# Reading a Nanobody Interface on a Deazaflavin-Dependent Oxidoreductase

The target is a nitroreductase family deazaflavin-dependent oxidoreductase from an Actinomycetes bacterium; the sequence shown may be one domain of it.

Target sequence: MAKADRGPAWRLTTKGRKSGERRHTMVTPVTIDETDYLVAPYGAVNWVLNLRASDRATLVRGRATSRVKAVEVHGEEAGRALARYYHENEKYVAEFFDLAQHPTIIDFTRVVERYPVFRVEHPM

Starting nanobody (VHH): QVQLVETGGGLVQPGGSLRLSCTASGFTFDDYYMTWYRQAPGKQRELVAVIESEGGRSNYTDSVRGRFTISRDNTKNMVYLQMNSLKPEDTAVYYCNVPFSDSWGQGTQVTVSS

Every structure and every verdict on binding below was computed from a model of the interface, and none was measured. Residues are numbered sequentially along each chain as shown.

## CDR1 and CDR2 beside the target's Arg11 and Met26 strands

The first mutant carried two edits to the starting design, D31L in CDR1 and S53N in CDR2. Asp31 had formed a salt bridge with the target's Arg11, packed on Met26 and shared a backbone-to-backbone hydrogen bond with it. Ser53 had hydrogen-bonded to the backbone of His24 and packed on Thr25. The pair was predicted to be beneficial, and the double mutant became the current lead. Leu31 gave up the salt bridge but kept the backbone bond and packed on His24 and Met26. Asn53 kept its bond to the His24 backbone and added one to Thr25. A greasy side chain against Met26 and an extra polar contact at Thr25 may both have helped, but the two effects cannot be separated.

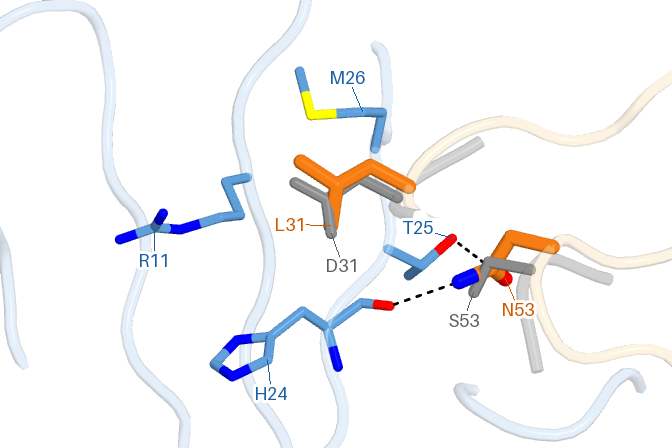
D31L and S53N beside target residues Arg11, His24, Thr25 and Met26, with the old side chains in gray, the new ones in orange and the target's residues in blue. The close-ups each come from a single predicted structure, whose polar contacts are dashed; the description keeps to bonds found in a majority of the models.

The next mutant tested Y32W, also in CDR1. In the current lead, Tyr32 packed on the target's Ala4 and Met26 and hydrogen-bonded to Asp5. Computed binding went down, so Tyr32 stayed. Trp32 still packed on Met26, now with Ala9 in place of Ala4, but the bond to Asp5 was gone. Losing that polar contact is a plausible reason, since the larger aromatic ring brought little new contact in exchange.

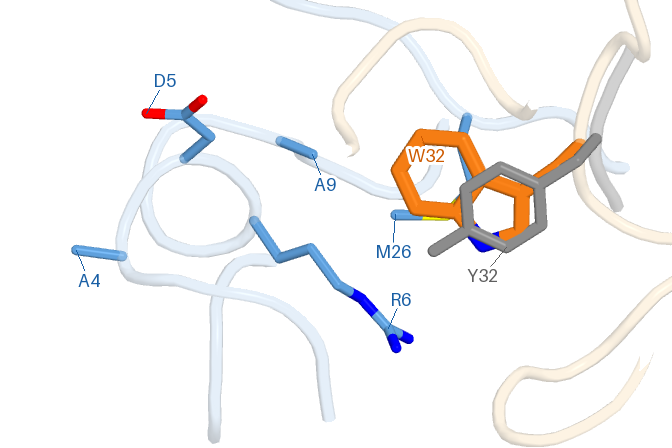
Y32W near target residues Ala4, Asp5, Arg6, Ala9 and Met26.

## CDR3 and CDR2 around Tyr42 and Asn46

P99K placed a long, positively charged side chain in CDR3, where Pro99 had only grazed the target's Tyr42. The edit was predicted to be deleterious, and the current lead was retained. Lys99 did gain a hydrogen bond to the target's Tyr85. The nanobody shifted in the model, however, and two neighbors lost contacts: Phe100 no longer packed on Val93, and Asp102 no longer hydrogen-bonded to Tyr92. One new polar contact probably did not repay those losses.

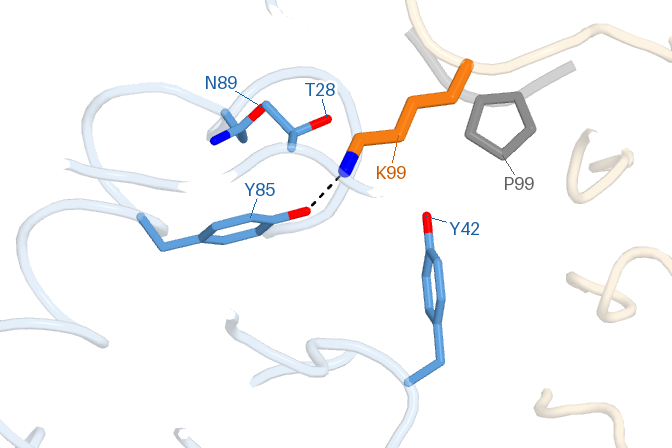
P99K with target residues Thr28, Tyr42, Tyr85 and Asn89.

In CDR2, E52F replaced an acidic side chain with an aromatic one. Glu52 had packed on the target's Val45 and Asn46, and had hydrogen-bonded to both the backbone and the side chain of Asn46. Computed binding went down by a large margin, and Glu52 was kept. The model found no placement reliable enough for new contacts to be read. The likely problem is that phenylalanine's side chain cannot form the hydrogen bonds that glutamate gave Asn46.

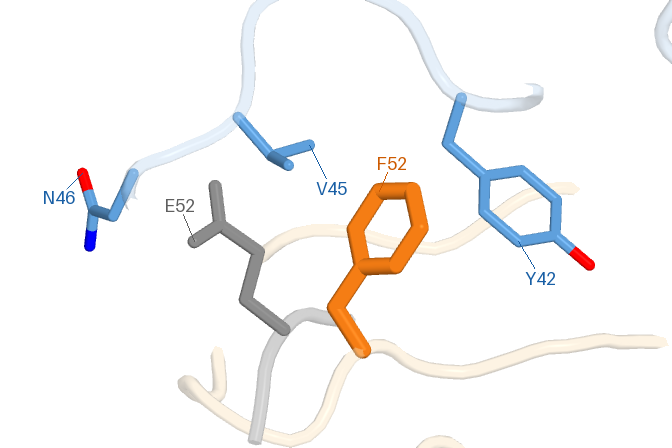
E52F facing target residues Tyr42, Val45 and Asn46.

## The CDR1 and CDR3 ends of the interface

Another double mutant combined L31D, which restored the starting residue in CDR1, with F100G in CDR3. Leu31 had packed on the target's His24 and Met26, while Phe100 had packed on Thr28, Asn89, Tyr92 and Val93. Together the edits were predicted to be strongly deleterious, leaving the current lead in place. Again, no trustworthy placement emerged. Glycine has no side chain to fill the space phenylalanine occupied, which may account for much of the loss, but this mutant cannot divide the blame between the two positions.

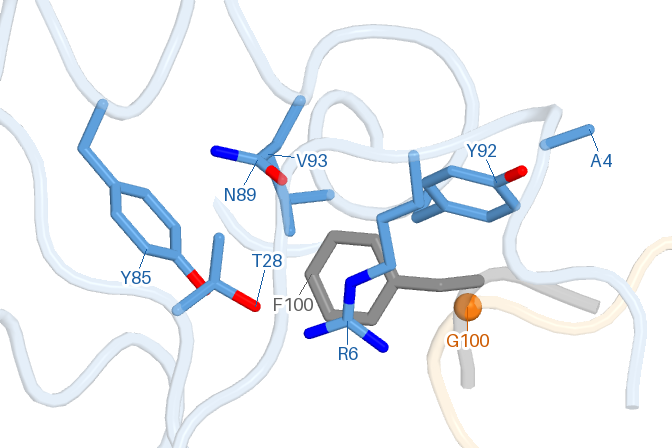
F100G with target residues Ala4, Arg6, Thr28, Tyr85, Asn89, Tyr92 and Val93.

## CDR2 along Val45 and Asn46

E52I returned to the glutamate that bonded to the target's Asn46, this time with a branched, greasy replacement. The edit was predicted to be deleterious, and Glu52 remained. Ile52 packed on Val45 but made neither hydrogen bond to Asn46. Elsewhere, the salt bridges from Glu54 to Arg23 and from Asp102 to Lys91 disappeared. As with phenylalanine at this position, a side chain without polar atoms probably left Asn46 poorly satisfied.

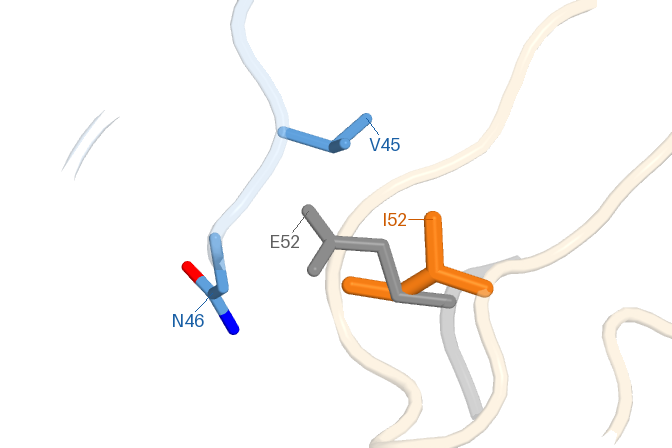
E52I next to target residues Val45 and Asn46.

V50A shortened a CDR2 side chain that packed on the target's Tyr42 and Phe96. Computed binding went down, so the current lead kept Val50. Ala50 touched the same two residues, although the nanobody shifted. Alanine is smaller than valine and offers less surface to two aromatic rings, which is the simplest explanation.

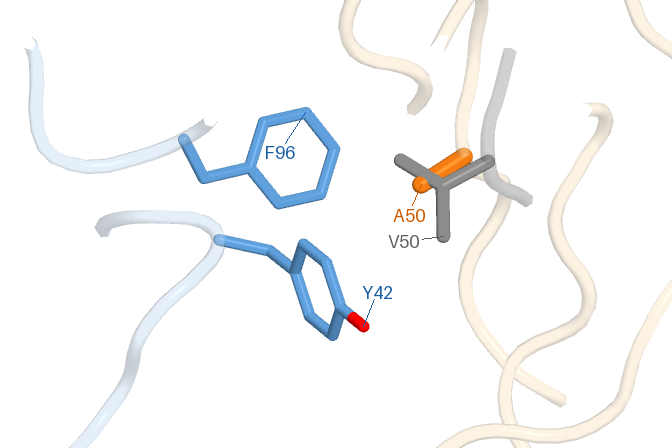
V50A against target residues Tyr42 and Phe96.

The next mutant joined Y32V in CDR1 to R57Q in CDR2. Tyr32 had packed on the target's Ala4 and Met26 and hydrogen-bonded to Asp5; Arg57 had packed on Val45 and Leu49. This combination was predicted to be deleterious, and neither edit was carried forward. Val32 kept only the packing on Met26, and Gln57 made only glancing contact with its surroundings. Glu52 also stopped packing on Val45. Lost contact at both edited positions fits the result, without showing which mattered more.

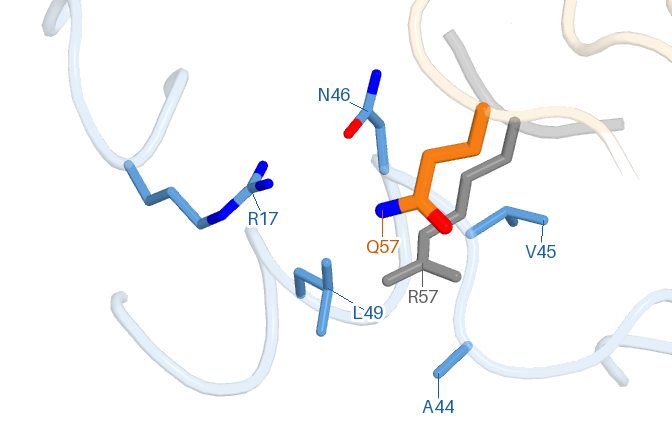
R57Q near target residues Arg17, Ala44, Val45, Asn46 and Leu49.

## The aromatic and acidic side chains of CDR1 and CDR3

Y33F removed a single hydroxyl group in CDR1. In the current lead, Tyr33 packed on the target's Tyr42 and Val45 and made no hydrogen bond to the target. Computed binding went up, and the mutant became the new current lead. Phe33 packed on the same two residues, so the listed contacts do not explain the gain. One possibility is that the hydroxyl was an unpaired polar group in a largely greasy spot.

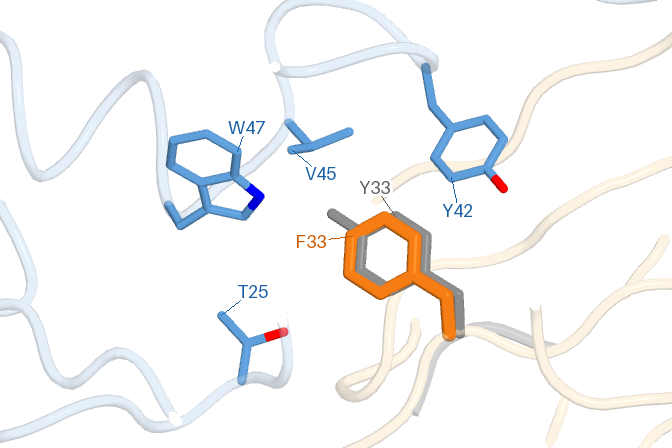
Y33F among target residues Thr25, Tyr42, Val45 and Trp47.

On this new background, D102V changed an acidic residue in CDR3. Asp102 had formed a salt bridge with the target's Lys91, and had both hydrogen-bonded to and packed on Tyr92. The edit was predicted to be deleterious, and Asp102 was kept. Val102 did little more than brush against Tyr92. An uncharged side chain cannot pair with Lys91, which probably explains the drop.

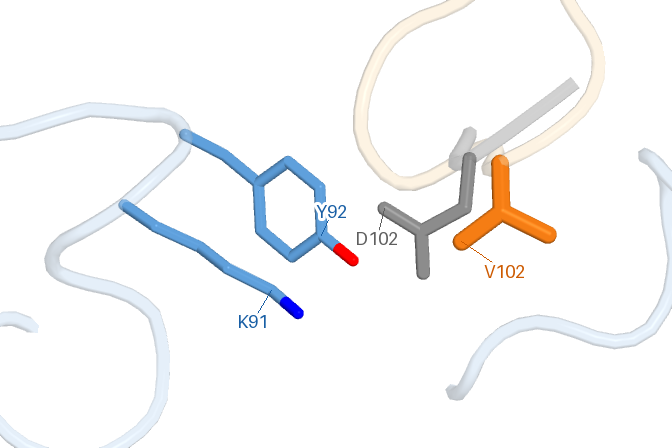
D102V beside target residues Lys91 and Tyr92.

Y32W was then tried again, now with Phe33 next to it. In this lead, Tyr32 packed on the target's Met26 but had no hydrogen bond to Asp5. This time the edit was predicted to be neutral, and the current lead stayed as it was. Trp32 packed on Ala9 and Met26. The milder result may reflect the absence of a bond to Asp5 that could be lost, though the contacts offer only a hint.

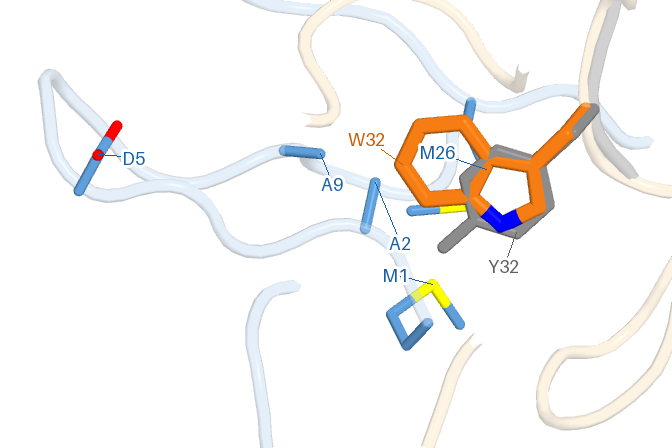
Y32W on the Phe33 background, with target residues Met1, Ala2, Asp5, Ala9 and Met26.

## CDR2 and CDR3 over Tyr42, Arg23 and Tyr92

V50L lengthened the CDR2 side chain that packed on the target's Tyr42 and Phe96. It was predicted to be beneficial, and Leu50 entered the current lead. Leu50 packed on the same pair, while Pro99 now packed on Tyr42 as well. The binder's Glu46 also no longer sat close to the target's like-charged Glu95. Set beside the result for alanine, this suggests that a larger greasy side chain fills the space better.

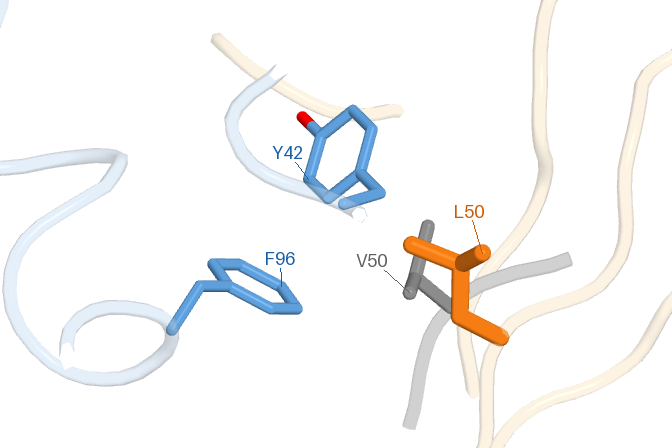
V50L against target residues Tyr42 and Phe96.

The next double mutant paired E54Q in CDR2 with S103I in CDR3. Glu54 had formed a salt bridge with the target's Arg23, whereas Ser103 had no steady contact with the target. The pair was predicted to be deleterious, so both original residues stayed. Gln54 held no lasting contact, and Ile103 made none either. Pro99 also lost its packing on Tyr42. Glutamine has no charge to offer Arg23, a likely contributor, but the effect of S103I was not isolated.

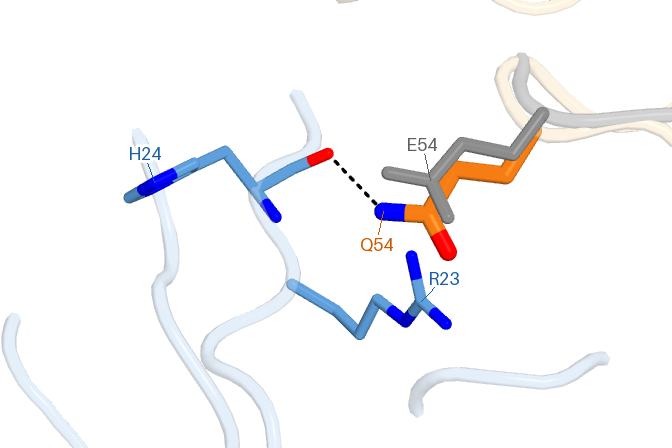
E54Q near target residues Arg23 and His24.

E52D and R57G then changed two CDR2 residues together. Glu52 had its packing on the target's Val45 and Asn46 and its two kinds of hydrogen bond to Asn46; Arg57 had packed on Val45. Computed binding went down, and the current lead was unchanged. Asp52 kept a bond to the Asn46 side chain but lost the one to its backbone, while Gly57 had no steady contact. Aspartate is shorter than glutamate, and glycine has no side chain, so both edits may have contributed.

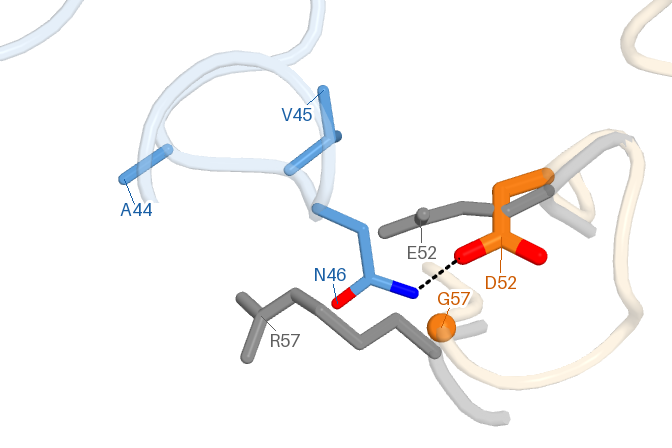
E52D and R57G around target residues Ala44, Val45 and Asn46.

Another mutant combined E52F with F100Y. Glu52 had the contacts just described, and Phe100 packed on the target's Thr28, Asn89, Tyr92 and Val93. The combination was predicted to be strongly deleterious, and neither edit was kept. The model gave no dependable placement. E52F alone had already caused a large predicted loss on an earlier lead, so it could account for this one; what F100Y would do by itself remains unknown.

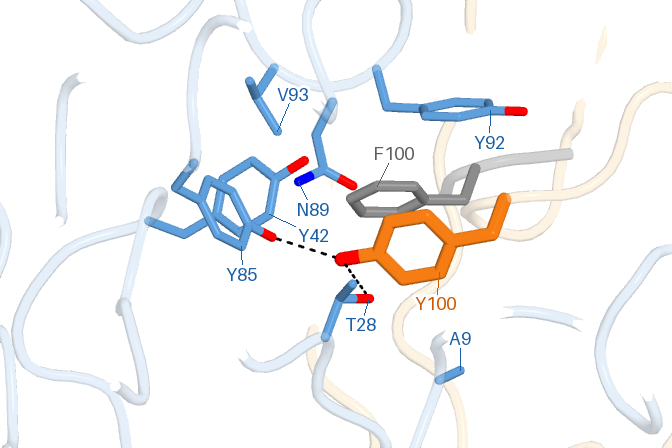
F100Y with target residues Ala9, Thr28, Tyr42, Tyr85, Asn89, Tyr92 and Val93.

F100P tested the same CDR3 position alone. Phe100 still packed on the target's Thr28, Asn89, Tyr92 and Val93. Computed binding went down by a large margin, and Phe100 stayed. Pro100 packed only on Tyr92. Nearby, Leu47 lost its backbone hydrogen bond to Glu95, Pro99 its packing on Tyr42, and Asp102 its hydrogen bond to Tyr92. Proline is smaller and not aromatic, so it probably could not cover the surface that phenylalanine had.

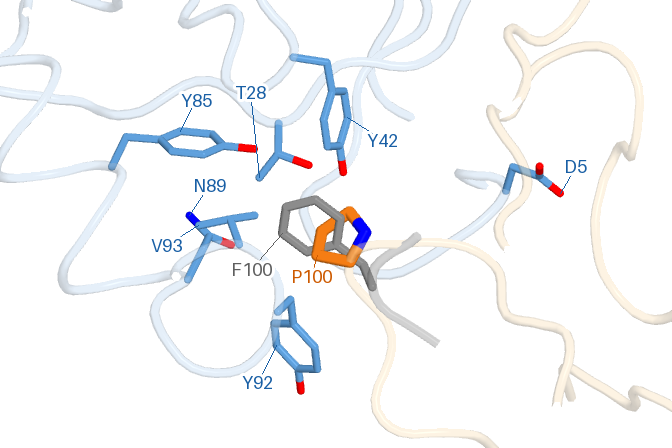
F100P with target residues Asp5, Thr28, Tyr42, Tyr85, Asn89, Tyr92 and Val93.

## The best design as a whole

The overall best design was the lead carrying D31L, S53N, Y33F and V50L. Its predicted binding was far better than that of the starting nanobody, and its modelled interface was confident.

Final design: QVQLVETGGGLVQPGGSLRLSCTASGFTFDLYFMTWYRQAPGKQRELVALIENEGGRSNYTDSVRGRFTISRDNTKNMVYLQMNSLKPEDTAVYYCNVPFSDSWGQGTQVTVSS

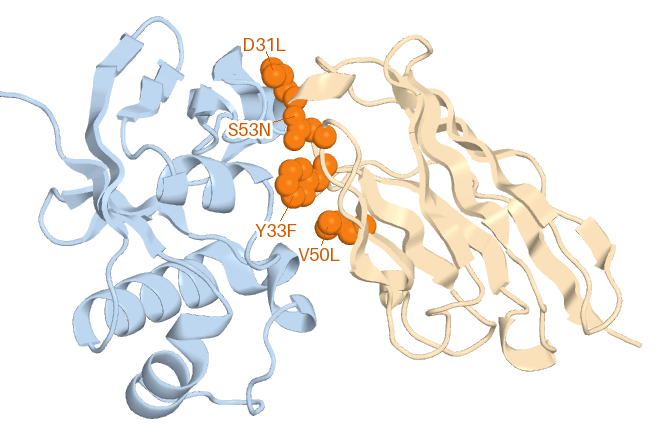
The whole final complex, with the target in pale blue, the binder in pale orange and the side chains that differ from the start as orange spheres.

## What this target wants from a binder

The predictions favor a greasy center with polar contacts around it. At position 50, leucine did better than valine, and valine better than alanine, against the target's Tyr42 and Phe96. Position 33 favored phenylalanine over tyrosine. Position 100 wants phenylalanine over Thr28, Asn89, Tyr92 and Val93; proline was costly there, while glycine and tyrosine were tried only alongside other edits.

The acidic positions call for more care. Glu52 suits Asn46, and both greasy replacements tested alone were predicted to hurt. Aspartate also looked poor, but only together with R57G. Asp102 is favored opposite Lys91 and Tyr92. Glu54 is probably worth keeping for Arg23, although its loss was tested only with S103I.

Leu31 and Asn53 are favored as a pair beside His24, Thr25 and Met26, with their separate shares unknown. Tyr32 is a reasonable choice, since tryptophan was predicted to be worse on one background and neutral on another. Proline is preferred to lysine at position 99. Arg57 is best left alone for now, as both of its replacements came with a second edit. Above all, the predictions advise against trading the hydrogen bonds to Asn46 for greasy bulk, or shrinking the side chains that cover the target's aromatic residues.